The target was a phage tail assembly protein from Lonsdalea.

Target sequence: MSDSEKYLLQFPYTTPAGERLTELTLRRLKAKDLKAVMKLTDNASDWDSLLLARASNMVPEDLDEMDLADFMELSKRFQKLSGVAKSEGTDGSTGAAGEVVSVSAE

Starting minibinder sequence: SPEAARRALRRVQRLEWEIETAIGDSYLERGGRGPLTEEDLERVRARIRRFMDEPLSEEEKRRMLRRFRERYGEEKVRAFRRVLEGL

Backbone model:
Amino acid sequence: MSDSEKYLLQFPYTTPAGERLTELTLRRLKAKDLKAVMKLTDNASDWDSLLLARASNMVPEDLDEMDLADFMELSKRFQKLSGVAKSEGTDGSTGAAGEVVSVSAE
Amino acid sequence: SPEAARRALRRVQRLEWEIETAIGDSYLERGGRGPLTEEDLERVRARIRRFMDEPLSEEEKRRMLRRFRERYGEEKVRAFRRVLEGL
């Protein structure tokens, strides 16, 4: 039963604060983490980044330079906690936009 | 020096994040029962002081408030301002 795991960045980068980032150590998020973020802001586009900041114990500014591929991969991990964020498929469907992991309801 | 400037920026950004997290947690604890009380704000301040060796300067507070306003909007920034006024 692991409380954290490592995520190896596909595209390492240097944060604005000057730190080289090659991996993240991510703690498991709880429903309360999502609820706290939602209480702080109504802007759903900010939720994934704030959740990632909570999970990685990194300031949000350090995550802004992350490659989009890595950010999207991490966002997929959080969709299980934040079904609301995934329901924003408003810009024309890609056909697979509604195919999110829904089998976890068990 | 550039190294010192980066170190100062990192300190400010870390404190900003700790404040954001503490306020978010406080709103959750209230369960939507209105704005944060003075007791809530003092609890947040106490949590933040654990990361501080000295008070924030007025310039640092202005910088933080500008960033909080950009990210969270005018209504939410009121709680941030009240927290900062005690730090």

All structures were computer models, and all effects on binding were predicted from them rather than measured.

## Mutant 1

The binder mutant Arg10→Leu/Gly24→Trp/Arg67→Ser was predicted to bind far more loosely than the starting design, which served as the baseline. Binder Arg10 (helix 1) and Arg67 (helix 3) had formed salt bridges with target Glu19 and Glu61, respectively, while Gly24 had grazed target Ala36 and Leu40. The mutant could not be placed reliably on the target. Lost charge pairing and crowding by tryptophan were both plausible causes, but their effects could not be separated.

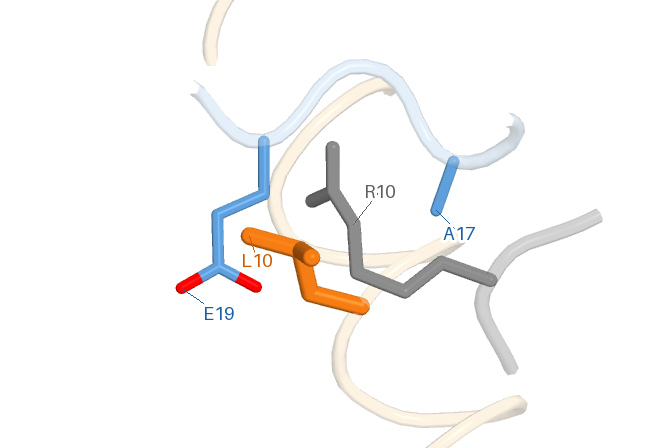
Arg10→Leu beside target Ala17 and Glu19, with the old side chain in gray, the new one in orange and target residues in blue. In every panel, a dashed line is a polar contact in that particular model; the discussion ignores those that don't recur across predictions.

## Mutant 2

Trp17→Glu, in binder helix 1, strongly disfavored predicted binding. The tryptophan had rested against target Leu50, Ala53, Arg54, Val59 and Pro60, a largely nonpolar patch. No dependable complex emerged for the mutant. Glutamate was probably too small to cover this surface, and burying its charge there would be costly.

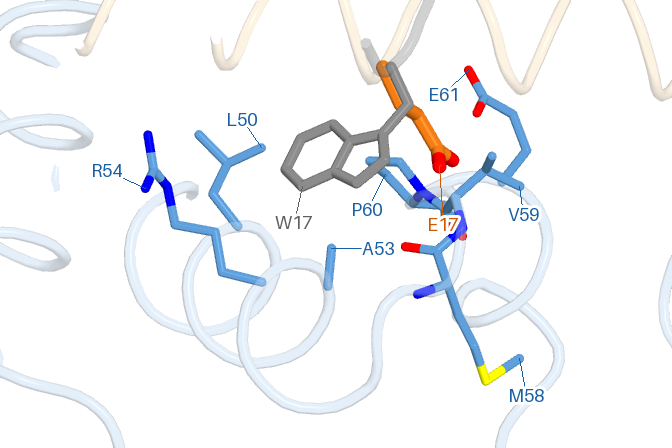
Trp17→Glu, overlaid on the baseline pose, with target residues including Leu50, Ala53, Arg54, Val59 and Pro60.

## Mutant 3

Introduced into the baseline, Arg14→Asp produced a large loss in predicted binding. From helix 1, the arginine had hydrogen-bonded to the backbone and side chain of target Asn57 and lain against Val59. The mutant's binding mode was uncertain, but a short, negative side chain could not be expected to reproduce arginine's reach or donate its hydrogen bonds.

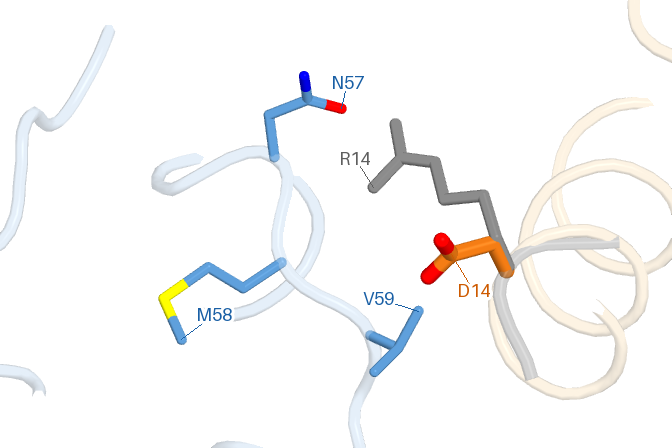
Arg14→Asp, overlaid on the baseline pose, with target Asn57, Met58 and Val59.

## Mutant 4

As a result of Arg14→Lys in the binder, predicted affinity decreased, though less than with aspartate. Lysine kept the positive charge and much of the length but lacked the branched guanidinium group, which can donate several hydrogen bonds. Poorer engagement of target Asn57 may have mattered in this baseline, although the modelled complex was too uncertain to confirm it.

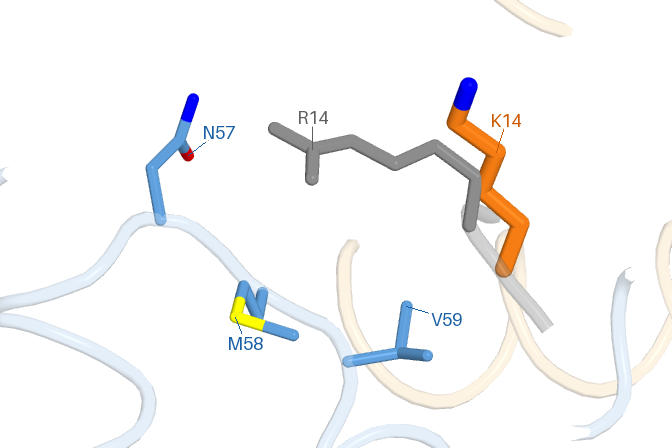
Arg14→Lys beside target Asn57, Met58 and Val59.

## Mutant 5

Carrying Asp25→Glu/Arg67→Lys/Tyr72→Arg, the binder was predicted to bind less readily. Binder Asp25 and Arg67 had paired with target Arg54 and Glu61, respectively, and the loop residue Tyr72 had covered target Leu40 and Thr41. Two mutations preserved charge while altering reach, and the third replaced an aromatic ring with a charged group. Without a trustworthy model of the new contacts or separate mutants, none could be singled out.

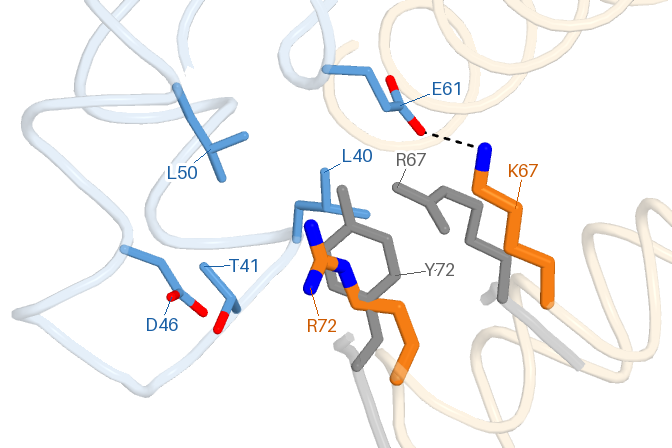
Tyr72→Arg and Arg67→Lys with target Leu40, Thr41, Asp46, Leu50 and Glu61.

## Mutant 6

The Arg71→Pro mutant was expected to bind far more weakly than the baseline. Binder Arg71, in helix 3, had made only glancing contact with target Asp46, Leu50 and Pro60, which scarcely explained so large a loss. The mutant's position on the target was unresolved. Proline lacks a backbone amide hydrogen and may have distorted the helix, displacing the adjacent binder Tyr72.

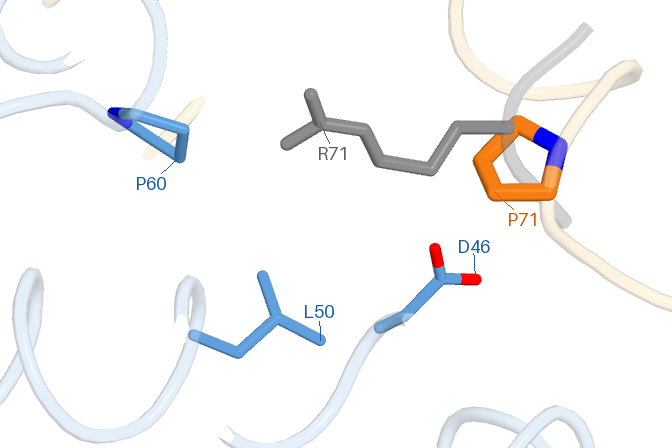
Arg71→Pro near target Asp46, Leu50 and Pro60.

## Mutant 7

Leu28→Ala was evaluated next, and the resulting binder was predicted to bind far more tightly. The leucine, in helix 1, had pressed against target Lys32, Lys35 and Ala36, whereas alanine touched only the latter two. Binder Arg67 also stopped resting against target Glu61. A gain despite reduced contact suggested that leucine had been too bulky to let the binder and target helices settle together. This mutant became the baseline.

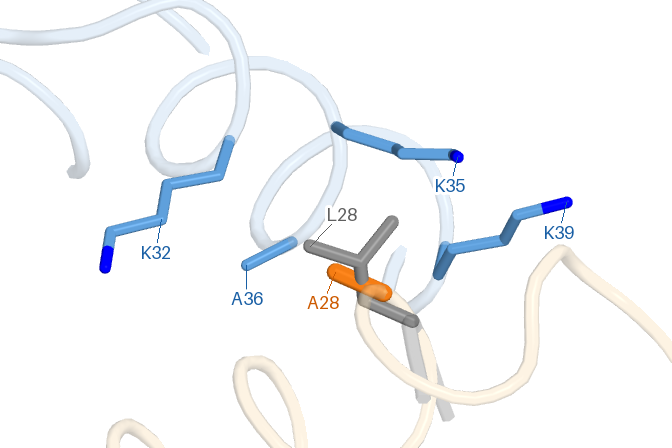
Leu28→Ala facing target Lys32, Lys35, Ala36 and Lys39.

## Mutant 8

Thr21→Gln, within binder helix 1, favored predicted binding. The backbone hydrogen bond from position 21 to target Arg54 persisted, and the longer glutamine also lay against that arginine. Binder Trp17 gained a hydrogen bond to the backbone of target Met58. These contacts, or the removal of a β-branched residue from a helix, could have accounted for the gain. Gln21 was carried forward with Ala28.

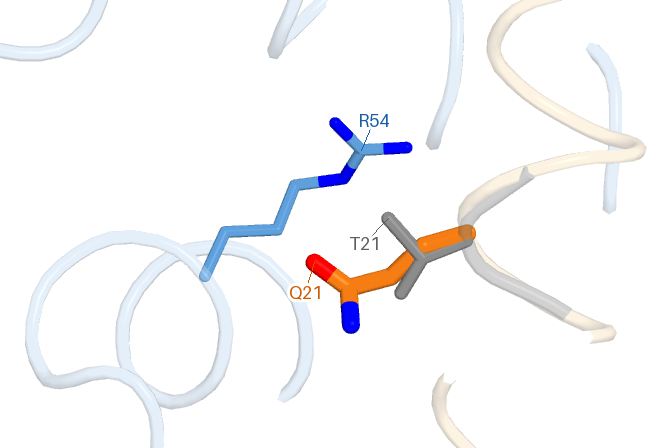
Thr21→Gln next to target Arg54.

## Mutant 9

Added to the new baseline, Gln13→Arg produced essentially no net change in predicted binding. The helix 1 glutamine had leaned on target Glu61. Arginine formed a salt bridge with it, and binder Glu16 no longer sat close to that like charge. The cost of desolvating and ordering the arginine may have offset these apparent benefits. Gln13 was retained.

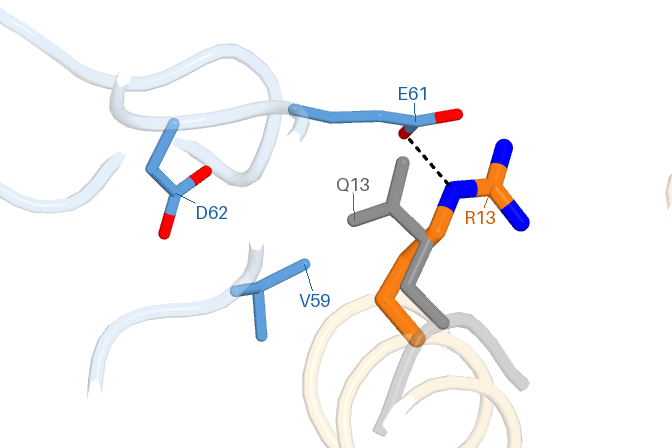
Gln13→Arg with target Val59, Glu61 and Asp62.

## Mutant 10

With Gly24→Leu in binder helix 1, computed affinity fell sharply. Glycine had only brushed target Ala36, Leu40 and Arg54, and the mutant adopted no well-defined binding mode. The light contact probably marked a close approach between the proteins, with no room for a large side chain, even a hydrophobic one.

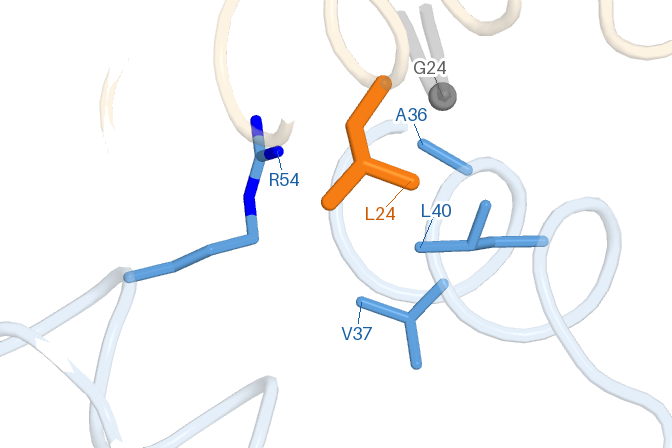
Gly24→Leu among target Ala36, Val37, Leu40 and Arg54.

## Mutant 11

Bearing Arg10→Leu/Gln13→Phe/Arg67→Gly, the binder was predicted to bind much less readily. Leu10 kept contact with target Ala17 but lost the salt bridge to Glu19, while Phe13 set a nonpolar ring against target Glu61. Binder Arg14 also lost its hydrogen bond to the side chain of target Asn57. Position 67 had no persistent target contact before or after, although glycine could have destabilized helix 3. The loss could not be assigned to any one mutation.

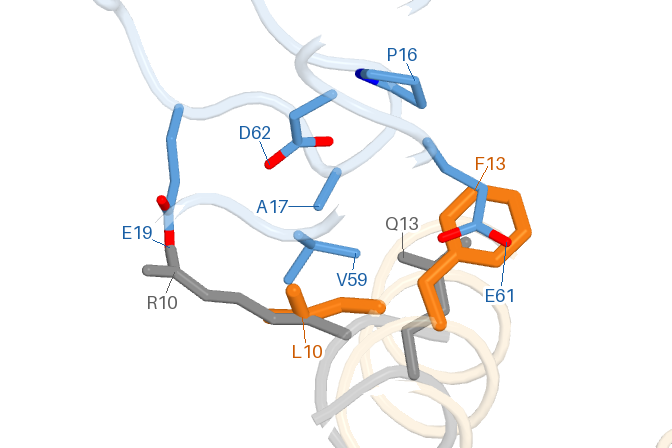
Arg10→Leu and Gln13→Phe with target Pro16, Ala17, Glu19, Val59, Glu61 and Asp62.

## Mutant 12

Compared with the baseline, the Arg14→Thr/Gly24→Trp/Gly31→Gln mutant was expected to bind far more weakly. Its interface could not be modelled with confidence. Threonine was probably too short to preserve the hydrogen bonds to target Asn57, and tryptophan added bulk where leucine alone had been poorly tolerated. Binder Gly31, in a loop, had only skimmed target Lys35, and its contribution remained unknown.

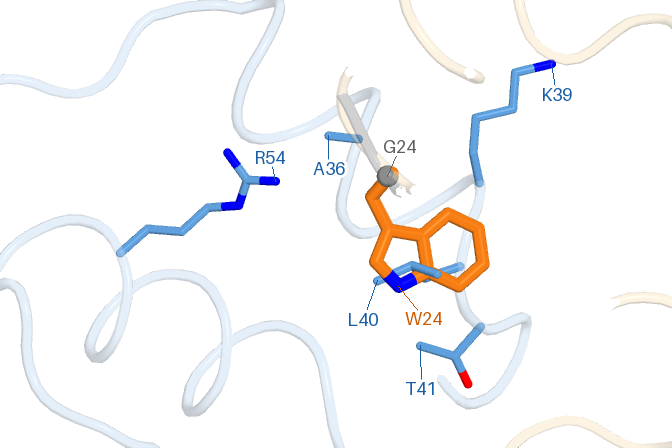
Gly24→Trp, overlaid on the baseline pose, with target Ala36, Lys39, Leu40, Thr41 and Arg54.

## Mutant 13

Gln21→Tyr gave a binder predicted to be about as tight as the baseline. Tyrosine preserved both the backbone hydrogen bond and the packing with target Arg54, and added a hydrogen bond to target Arg27. However, the bonds from binder Arg14 to the target Asn57 side chain and from binder Trp17 to the target Met58 backbone disappeared. The changes appeared to cancel, and Gln21 stayed.

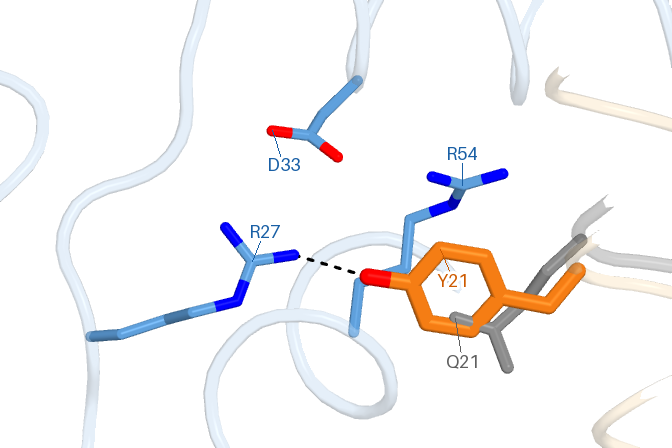
Gln21→Tyr near target Arg27, Asp33 and Arg54.

## Mutant 14

Ala28→Val, in binder helix 1, had a roughly neutral influence on predicted binding. Valine still met target Lys35 and Ala36, although the backbone hydrogen bond to Lys35 was lost, as was the bond from binder Arg14 to the target Asn57 side chain. The site seemed to accommodate a compact side chain better than the longer leucine. Ala28 was kept.

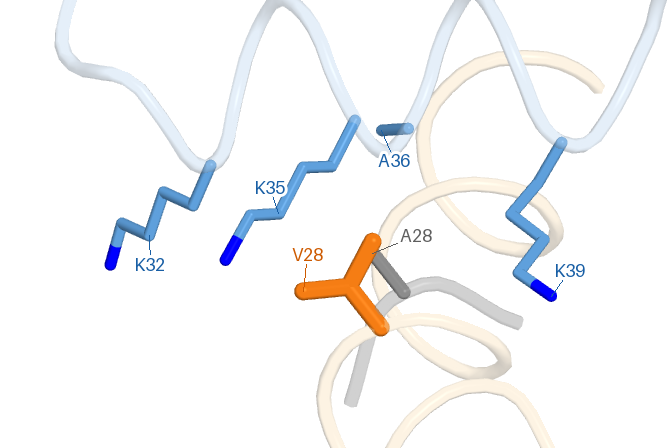
Ala28→Val facing target Lys32, Lys35, Ala36 and Lys39.

## Mutant 15

Introduced into the baseline, Glu16→Arg/Phe51→Ala/Gly73→Asp produced a gain in predicted binding. Binder Glu16, in helix 1, had been close to the like charge of target Glu61, and arginine replaced that repulsion with a salt bridge. Binder positions 51 (helix 2) and 73 (a loop) made no lasting target contact in either form. The charge reversal was the likeliest explanation, though it was not tested alone. All three mutations entered the baseline.

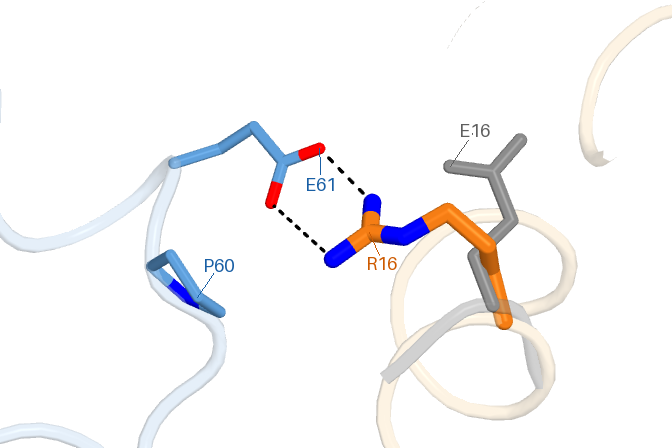
Glu16→Arg beside target Pro60 and Glu61.

## Mutant 16

When Arg14→Lys was made in this baseline, predicted affinity held about level. Lysine gave up the hydrogen bonds to target Asn57 and settled against Val59, while binder Arg10 gained a salt bridge to target Asp62. The same mutation had been unfavorable in the starting design, so the new contacts or the intervening mutations may have compensated here. Arg14 remained in place.

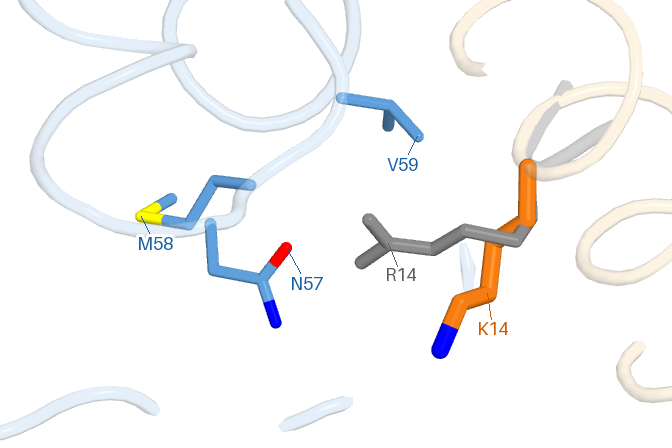
Arg14→Lys with target Asn57, Met58 and Val59.

## Mutant 17

With Arg16→Tyr, the binder was predicted to bind less readily. The salt bridge to target Glu61 vanished, and tyrosine found no stable partner on the target. The neighboring binder Trp17 also lost its contact with target Leu50 and its hydrogen bond to the Met58 backbone. This supported a contribution from Arg16, which was retained, through charge pairing and perhaps the positioning of Trp17.

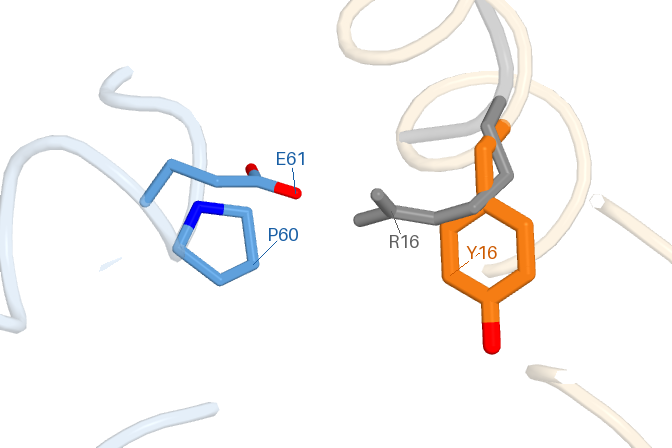
Arg16→Tyr beside target Pro60 and Glu61.

## Overall design and target preferences

The best design carried Glu16→Arg/Thr21→Gln/Leu28→Ala/Phe51→Ala/Gly73→Asp. It was predicted to bind far better than the starting design, with a confidently modelled interface.

Final sequence: SPEAARRALRRVQRLRWEIEQAIGDSYAERGGRGPLTEEDLERVRARIRRAMDEPLSEEEKRRMLRRFRERYDEEKVRAFRRVLEGL

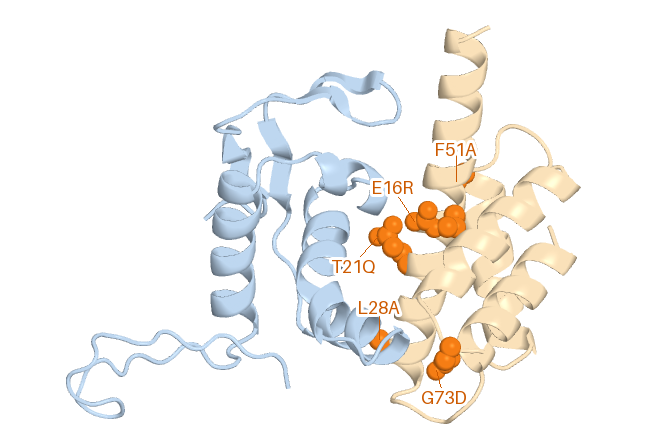
The final complex, with the target in pale blue, the binder in pale orange and side chains that differ from the start as orange spheres.

The predictions favored an interface carried mainly by binder helix 1. At its center, the large aromatic Trp17 covered the target patch formed by Leu50, Ala53, Arg54, Val59 and Pro60. Binder position 14 favored a long, positive side chain near target Asn57, with arginine more dependable than lysine. Glutamine or tyrosine at binder position 21 supplied packing against target Arg54. Where helix 1 passed target Ala36, small residues were preferred: glycine at 24 and alanine or valine at 28.

Complementary charges surrounded this center, with the clearest support for binder Arg16 opposite target Glu61. Binder Arg10, Asp25 and Arg67 paired with target Glu19, Arg54 and Glu61, respectively, and binder Tyr72 and Lys76 lay against target Leu40, although none of these was tested alone.

The predictions argued against acidic residues at binder positions 14 and 17, and probably 16, against leucine-sized bulk at 24 or 28, and against proline at 71. An extra salt bridge or hydrogen bond did not always help, and the largest predicted gain came from making a side chain smaller.